# Antibody variants against the PH domain of Rho guanine nucleotide exchange factor 16

Our target is the PH domain of human Rho guanine nucleotide exchange factor 16: WLLKRGELFLVEETGLFRKIASRPTCYLFLFNDVLVVTKKKSEESYMVQDYAQMNHIQVEKIEPSELPLPGGGNRSSSVPHPFQVTLLRNSEGRQEQLLLSSDSASDRARWIVALTHSER

Our starting antibody Fv, numbered sequentially along each chain, is: VH: QVQLVQSGAEVKKPGASVKVSCKASGYTFTHYIMHWVRQAPGQGLEWMGYINPIEDATSYHQNFKDRVTMTRDTSISTAYMELSRLRSDDTAVYYCARVSSRFLNHAGLDIWGQGTTVTVSS VL: DIVMSQSPSSLSASVGDRVTITCKSSQSIESIYYDENLLAWYQQKPGKSPKLLIYWASNLQSGVPDRFSGSGSGTDFTLTISSLQPEDFATYYCQQSRGRYTFGQGTKLEIK

Predicted complex (target, then binder):
Amino acid sequence: WLLKRGELFLVEETGLFRKIASRPTCYLFLFNDVLVVTKKKSEESYMVQDYAQMNHIQVEKIEPSELPLPGGGNRSSSVPHPFQVTLLRNSEGRQEQLLLSSDSASDRARWIVALTHSER
Amino acid sequence: QVQLVQSGAEVKKPGASVKVSCKASGYTFTHYIMHWVRQAPGQGLEWMGYINPIEDATSYHQNFKDRVTMTRDTSISTAYMELSRLRSDDTAVYYCARVSSRFLNHAGLDIWGQGTTVTVSS
Amino acid sequence: DIVMSQSPSSLSASVGDRVTITCKSSQSIESIYYDENLLAWYQQKPGKSPKLLIYWASNLQSGVPDRFSGSGSGTDFTLTISSLQPEDFATYYCQQSRGRYTFGQGTKLEIK
Repeated sequence: WLLKRGELFLVEETGLFRKIASRPTCYLFLFNDVLVVTKKKSEESYMVQDYAQMNHIQVEKIEPSELPLPGGGNRSSSVPHPFQVTLLRNSEGRQEQLLLSSDSASDRARWIVALTHSER
Repeated sequence: QVQLVQSGAEVKKPGASVKVSCKASGYTFTHYIMHWVRQAPGQGLEWMGYINPIEDATSYHQNFKDRVTMTRDTSISTAYMELSRLRSDDTAVYYCARVSSRFLNHAGLDIWGQGTTVTVSS
Repeated sequence: DIVMSQSPSSLSASVGDRVTITCKSSQSIESIYYDENLLAWYQQKPGKSPKLLIYWASNLQSGVPDRFSGSGSGTDFTLTISSLQPEDFATYYCQQSRGRYTFGQGTKLEIK
């Protein structure tokens, strides 16, 4: 069963956010037993990039202060509401880490609850 | 200061096992994946595997999969690599190395242990 | 496994020279999530641990002199030393992290 779906921004730890039009995104489909990570190609087209069983998913809320500062010393809050999703065993049997950003604190909270509850 | 300090050199006979330790200091041990890499005399670097310290989750290269065990003790911030059924071609320097990013596991290995020389001779 | 091939295997150069070392992967090492190439460069001096120079193909590690630079994308990558110094005598390795980590065979740089 599909529990939640949505688009999130990918955060590059060492690089600054790209221009808004070029910021990388992923589109998540959360099912009761699997998380599927996709790239949205069009309004109705998604390309599967990775997946993991829910018992191999960890999620952690990240405070913006825990992220490294950009190289120029600029303190702009360009990474709103970060959280990390770890695929302990991805589709290739390896660990992958995704640092994600949502549009609001409440949206982040709903993702964290959905991803944490599914680890049961 | 961030550092990884490994156990001392070992001399082993073929068929034995060796367990190398790697003690982390100066950073939160459980936030970073630990890799193990070896280097035979005069040769290049060979990746052996990694351990995620939080979950004891491991991934091993196929060449070592049936002979290597990577573990950790989070109470003393120490990772271990044990290689069994040693052969003469396992003679190498064994390194532990940390991924440079807490959040992205592809940002390179920025802190390396000093290396542990393991000599396997009959 | 993704094979990393370095060229040349060894070279000699003089202090002040511009040196280029190449690394070619058997398949693309571009991240499926980020618009980045998952390549690192390391320097290793005799009897020492490797030292990270470059990560994600072109990002300079903190504390590394800016005479080192990396470039390339997809399968073809280069490490450049713009003005060779005596302390740059070492062996250099590329490494990919798109799949199971693999290293190139190394390039030994000798200074005349």

Every structure and binding effect we discuss is computed rather than measured.

## 1. VH 101 and VL 32

Relative to the start, changing VH serine 101 to asparagine and VL isoleucine 32 to glutamate is predicted to weaken binding. Originally, Ser101 hydrogen-bonds to target Glu13, while Ile32 rests against target Gln49 and bonds to it through the backbone. The mutant cannot be placed reliably on the target, so we cannot tell which substitution hurts. The start remains our working design.

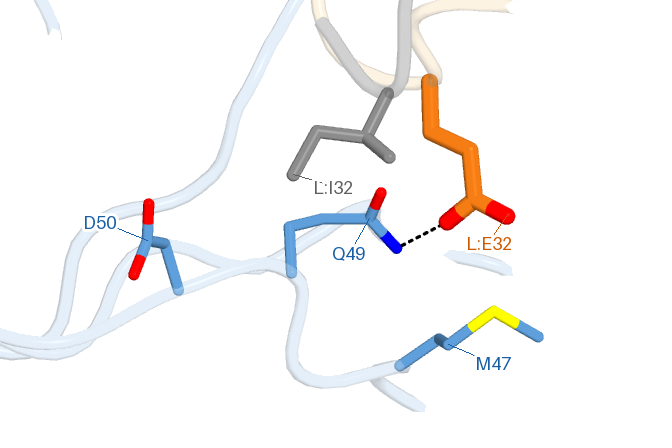
VL isoleucine 32 to glutamate, with the old side chain gray, the new one orange, and target Met47, Gln49 and Asp50 blue. Only one of the repeated predictions is pictured each time, with dashes for its possible hydrogen bonds; the description keeps to bonds found in a majority of the models.

## 2. VH 54, VL 99 and VL 100

Changing VH isoleucine 54 to lysine, VL glycine 99 to serine and VL arginine 100 to aspartate is worth a look, because it greatly improves predicted binding. The old residues hardly engage the target. Now Lys54 forms a salt bridge with target Glu60, while target Arg94 receives a hydrogen bond from Ser99 and a salt bridge from Asp100. Better charge matching is a plausible reason, though we cannot divide the credit. We carry all three forward.

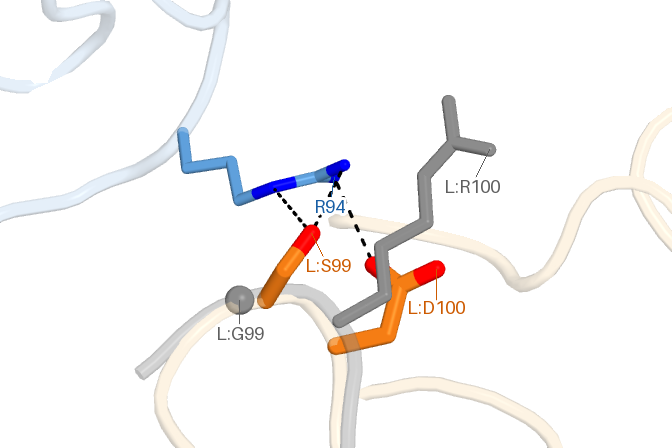
VL glycine 99 to serine and arginine 100 to aspartate, beside target Arg94.

## 3. VL 100

Given VL aspartate 100 to glycine, the mutant is expected to equal the working design in binding. The salt bridge to target Arg94 disappears, so it seems dispensable, although new contacts between VL Asp35 and target Lys19 may compensate. Perhaps removing the original arginine, a like charge beside Arg94, matters more. We keep aspartate.

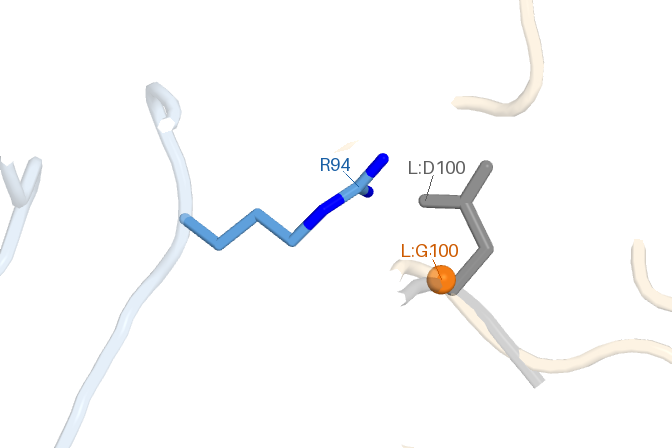
VL aspartate 100 to glycine, beside target Arg94.

## 4. VH 101 and VH 105

With VH serine 101 to aspartate and asparagine 105 to glutamate, predicted binding is far worse than in the working design. Position 101 loses its hydrogen bond to target Glu13. Glu105 still bonds to target Gln95, but gives up asparagine's backbone bonds and sits close to target Glu96. This acidic surface probably resists extra negative charge in CDR-H3. We keep neither substitution.

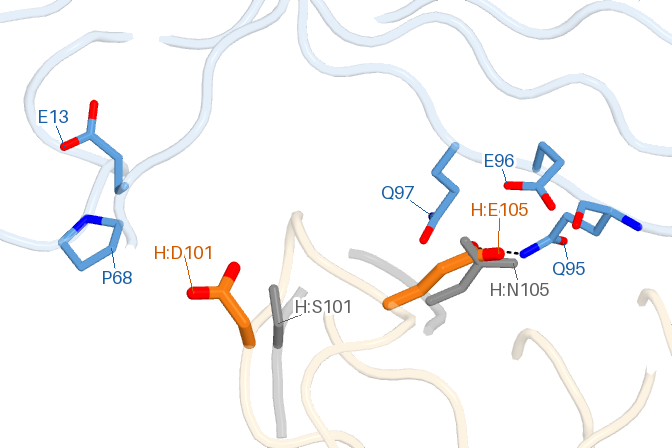
VH serine 101 to aspartate and asparagine 105 to glutamate, with target Glu13, Pro68, Gln95, Glu96 and Gln97.

## 5. VH 106

VH histidine 106 to leucine deserves a look, because it impairs predicted binding. Histidine lies against target Glu96 and hydrogen-bonds to it. Leucine cannot make that bond and only grazes target Arg94 and Glu96. Losing a polar partner for the carboxylate likely explains the cost, and histidine stays.

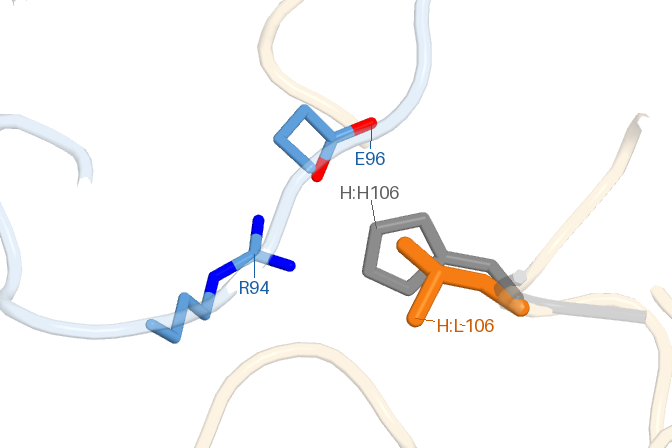
VH histidine 106 to leucine, near target Arg94 and Glu96.

## 6. VH 55

Given VH glutamate 55 to tyrosine, we expect binding to surpass the working design's. Glutamate already leans on target Gln58 and Leu88, and tyrosine extends that contact to Thr86. The broad ring probably covers this patch better, and shedding a negative charge near target Glu60 may also help. Tyr55 joins the working design.

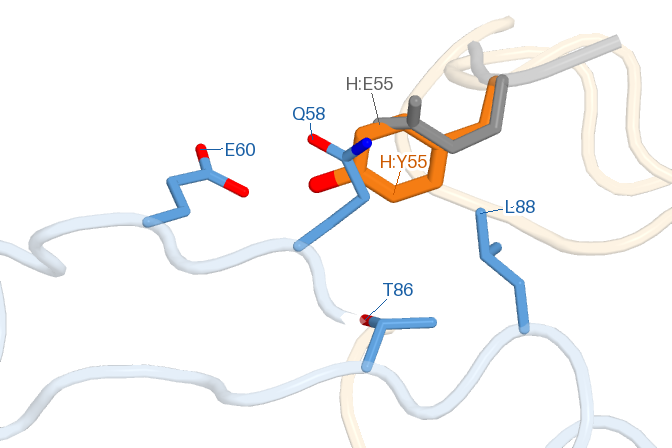
VH glutamate 55 to tyrosine, with target Gln58, Glu60, Thr86 and Leu88.

## 7. VH 50 and VH 54

Relative to the working design, VH tyrosine 50 to asparagine with lysine 54 to tyrosine is predicted to bind worse. Tyr50 touches target Gln95 and hydrogen-bonds to its backbone, while Lys54 pairs with target Glu60. Neither replacement holds a lasting contact, presumably because asparagine lacks the reach and tyrosine the charge. Either loss could matter, and we leave both substitutions behind.

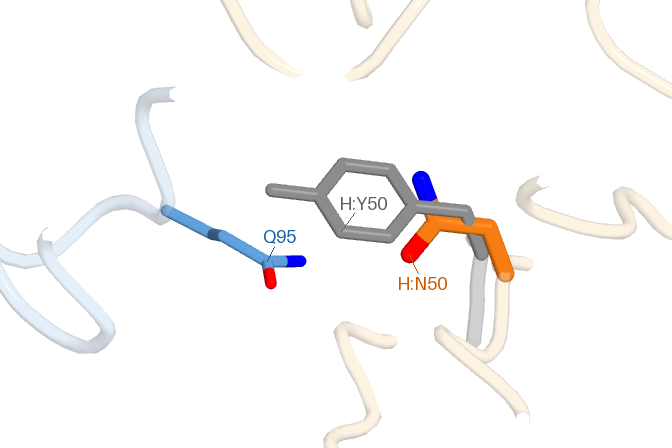
VH tyrosine 50 to asparagine, near target Gln95.

## 8. VH 101 and VH 104

Now look at VH serine 101 to asparagine with leucine 104 to isoleucine, which leaves predicted binding about where it is. Asparagine preserves the hydrogen bond to target Glu13. Isoleucine, like leucine, lies against Glu13, but it loses target Phe17. Each keeps its position's general chemistry, which may be why so little changes. We adopt neither here.

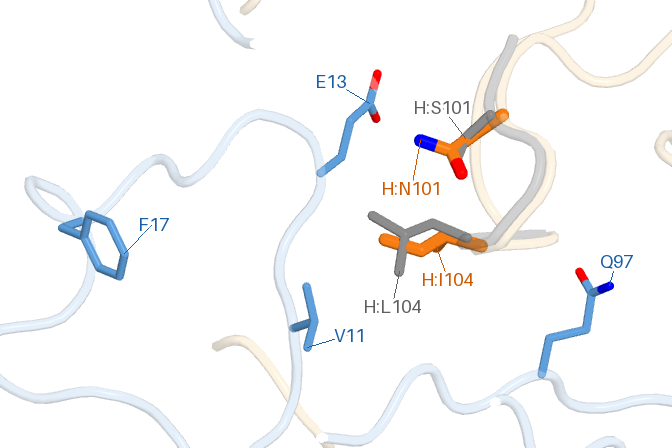
VH serine 101 to asparagine and leucine 104 to isoleucine, with target Val11, Glu13, Phe17 and Gln97.

## 9. VH 104 and VH 105

Given VH leucine 104 to isoleucine and asparagine 105 to methionine, the mutant is expected to bind slightly better than the working design. Position 104 loosens its hold on target Glu13 and Phe17. Methionine trades asparagine's hydrogen bonds for packing along target Gln95, Glu96 and Gln97. Its flexible, uncharged chain may suit that stretch, though we are not testing it alone. Both substitutions go forward.

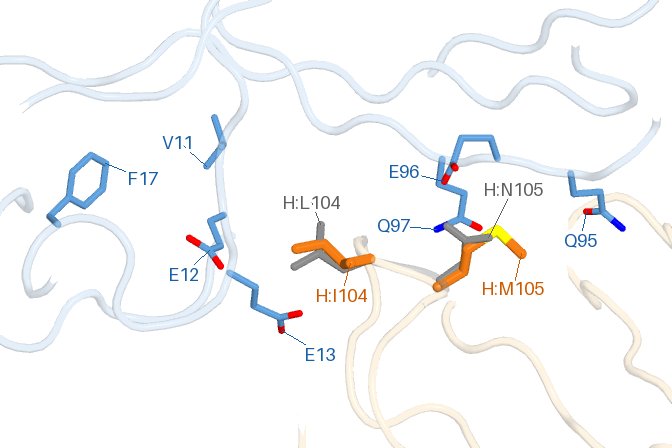
VH leucine 104 to isoleucine and asparagine 105 to methionine, with target Glu13, Phe17, Gln95, Glu96 and Gln97.

## 10. VH 33 and VH 106

Compared with the working design, VH isoleucine 33 to tyrosine with histidine 106 to threonine is predicted to bind about the same. Where isoleucine only brushes target Gln97, tyrosine settles against Gln95 and Gln97 and hydrogen-bonds to Gln95. Meanwhile, position 106 lets go of target Glu96, and VH Lys54 loses its salt bridge. Gains and losses may cancel, and the working design stands.

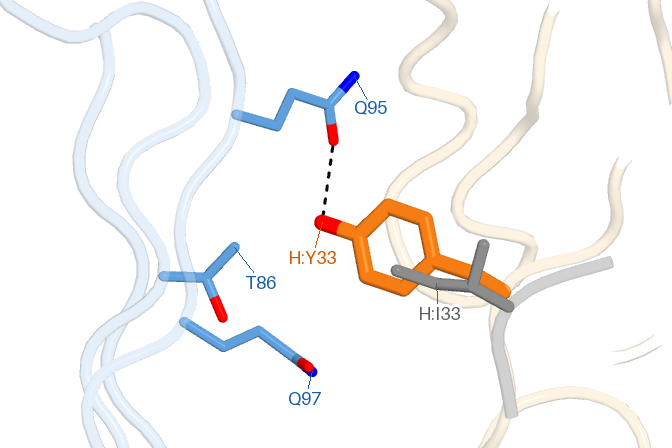
VH isoleucine 33 to tyrosine, with target Thr86, Gln95 and Gln97.

## 11. VH 100

VH serine 100 to leucine is worth a look, because it hardly moves predicted binding. Although this position lies in CDR-H3, neither side chain makes sustained contact with the target, so the added hydrophobic bulk apparently has nothing to cover. Serine stays.

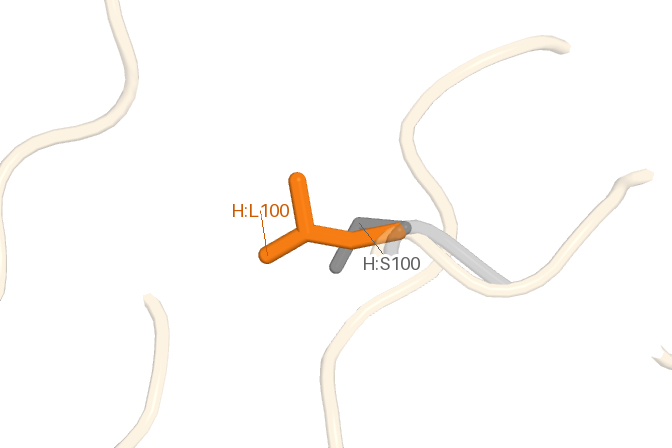
VH serine 100 to leucine, with no target residue close enough to draw.

## 12. VH 33, VH 105 and VH 106

Given VH isoleucine 33 to tryptophan, methionine 105 to serine and histidine 106 to threonine, we expect binding to match the working design's. Tryptophan gains packing on target Gln95 and Gln97 and a hydrogen bond to Gln97. Serine surrenders most of methionine's contact, and threonine loses target Glu96. Again, an aromatic at 33 may offset losses in CDR-H3. We carry none forward.

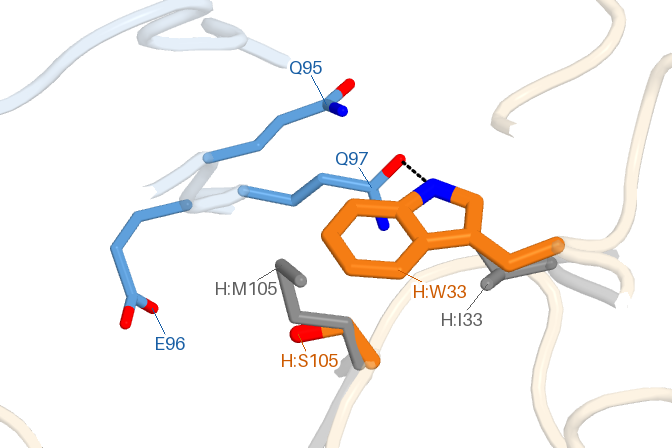
VH isoleucine 33 to tryptophan and methionine 105 to serine, with target Gln95, Glu96 and Gln97.

## 13. VH 54 and VL 100

Relative to the working design, VH lysine 54 to arginine with VL aspartate 100 to glutamate gives similar predicted binding. Arginine preserves the salt bridge to target Glu60, suggesting that either positive side chain serves. Glutamate loses the bridge to target Arg94, which again looks optional. Lysine and aspartate remain.

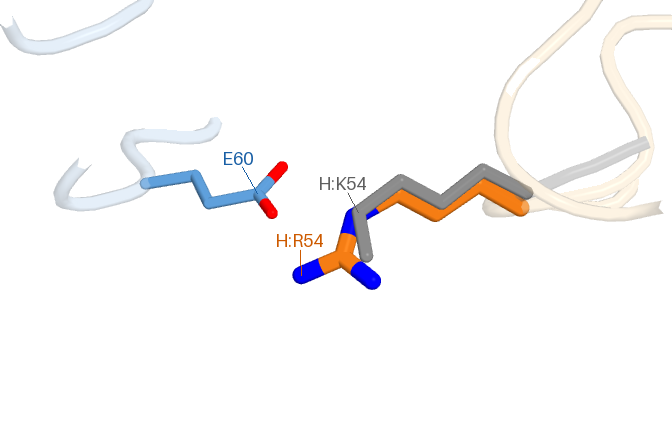
VH lysine 54 to arginine, beside target Glu60.

## 14. VH 101

Consider VH serine 101 to asparagine alone, which leaves predicted binding essentially unchanged. This time asparagine only skims target Glu13, so serine's hydrogen bond seems nonessential. That points to VL Glu32, near target Asp50, as the likelier problem in our first mutant, although the surrounding design differs. We keep serine.

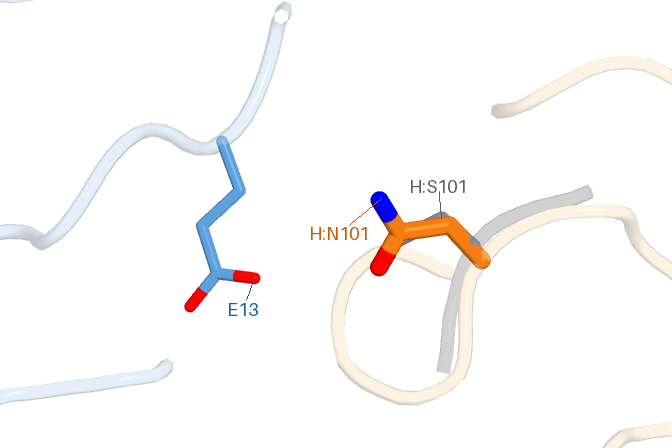
VH serine 101 to asparagine, beside target Glu13.

## 15. VH 50

Given VH tyrosine 50 to asparagine alone, the mutant is expected to bind about as well as the working design. Contact with target Gln95 vanishes here without evident cost. This casts suspicion on the lysine replacement in mutant 7, though there Tyr50 also has a hydrogen bond to lose. Tyrosine stays.

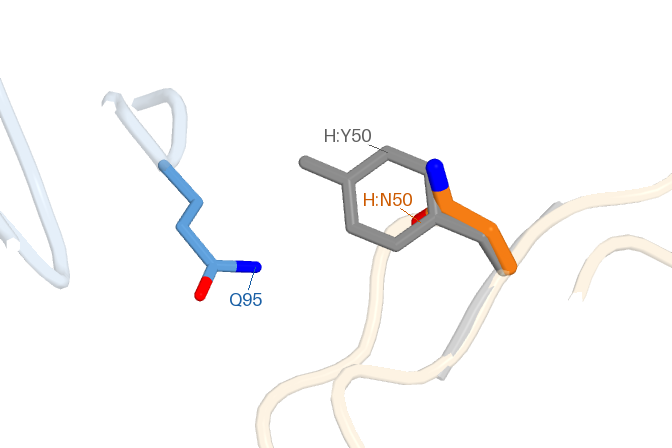
VH tyrosine 50 to asparagine, beside target Gln95.

## 16. VL 99

Against the working design, VL serine 99 to tryptophan is predicted to bind much the same. Serine rests on target Arg94, whereas tryptophan leans on target Glu92 and bonds to Arg94 through its own backbone. This site seems to accommodate bulk without rewarding it, so we retain serine.

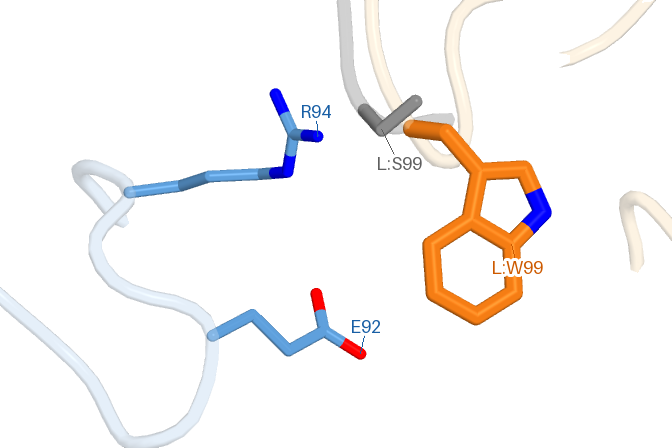
VL serine 99 to tryptophan, with target Glu92 and Arg94.

## 17. VH 58

VH threonine 58 to serine merits a look, because it scarcely shifts predicted binding. Both residues make only glancing contact with target Gln95, so threonine's extra methyl group probably contributes little. We keep threonine.

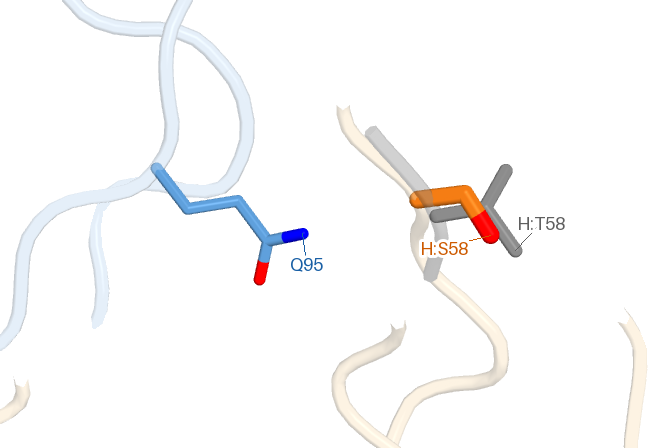
VH threonine 58 to serine, near target Gln95.

## What this target wants from a binder

Our best design overall is mutant 9, predicted to bind far better than the start, with a confidently modelled interface. It carries VH Lys54, Tyr55, Ile104 and Met105, together with VL Ser99 and Asp100.

Its sequence is: VH: QVQLVQSGAEVKKPGASVKVSCKASGYTFTHYIMHWVRQAPGQGLEWMGYINPKYDATSYHQNFKDRVTMTRDTSISTAYMELSRLRSDDTAVYYCARVSSRFIMHAGLDIWGQGTTVTVSS VL: DIVMSQSPSSLSASVGDRVTITCKSSQSIESIYYDENLLAWYQQKPGKSPKLLIYWASNLQSGVPDRFSGSGSGTDFTLTISSLQPEDFATYYCQQSRSDYTFGQGTKLEIK

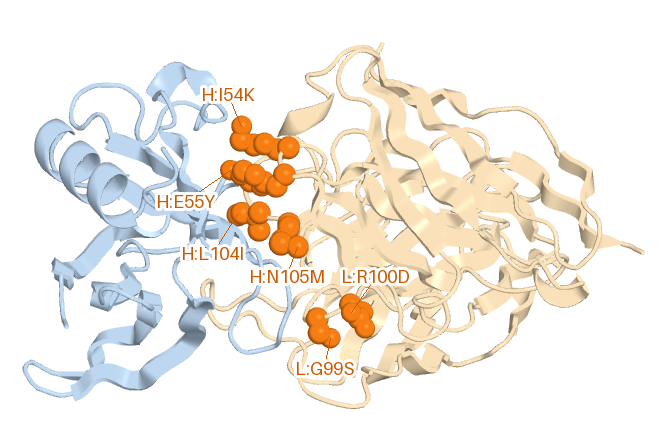
The whole final complex, with the target pale blue, the binder pale orange, and side chains that differ from the start as orange spheres.

Part of this interface rests on residues we never vary. VH Arg102 pairs with target Glu60 and Glu66, and VH Phe103 covers target Ile62, Leu67, Pro68 and Leu99. VL Tyr33 and Tyr34 lie around target Leu10, and VL Arg98 pairs with target Glu92.

Around these, the predictions favor tyrosine at VH 55 against target Gln58, Thr86 and Leu88, and histidine over leucine at VH 106 beside target Glu96. More tentatively, since the substitutions come in groups, they favor a positive side chain at VH 54, uncharged packing at VH 105, and glycine or an acidic residue in place of arginine at VL 100. They tolerate the single substitutions tried at VH 50, 58, 100 and 101 and at VL 99.

They disfavor adding acidic residues together at VH 101 and 105, and probably glutamate at VL 32. For this largely acidic site, then, the predictions favor matching the local charge and covering exposed patches with uncharged side chains.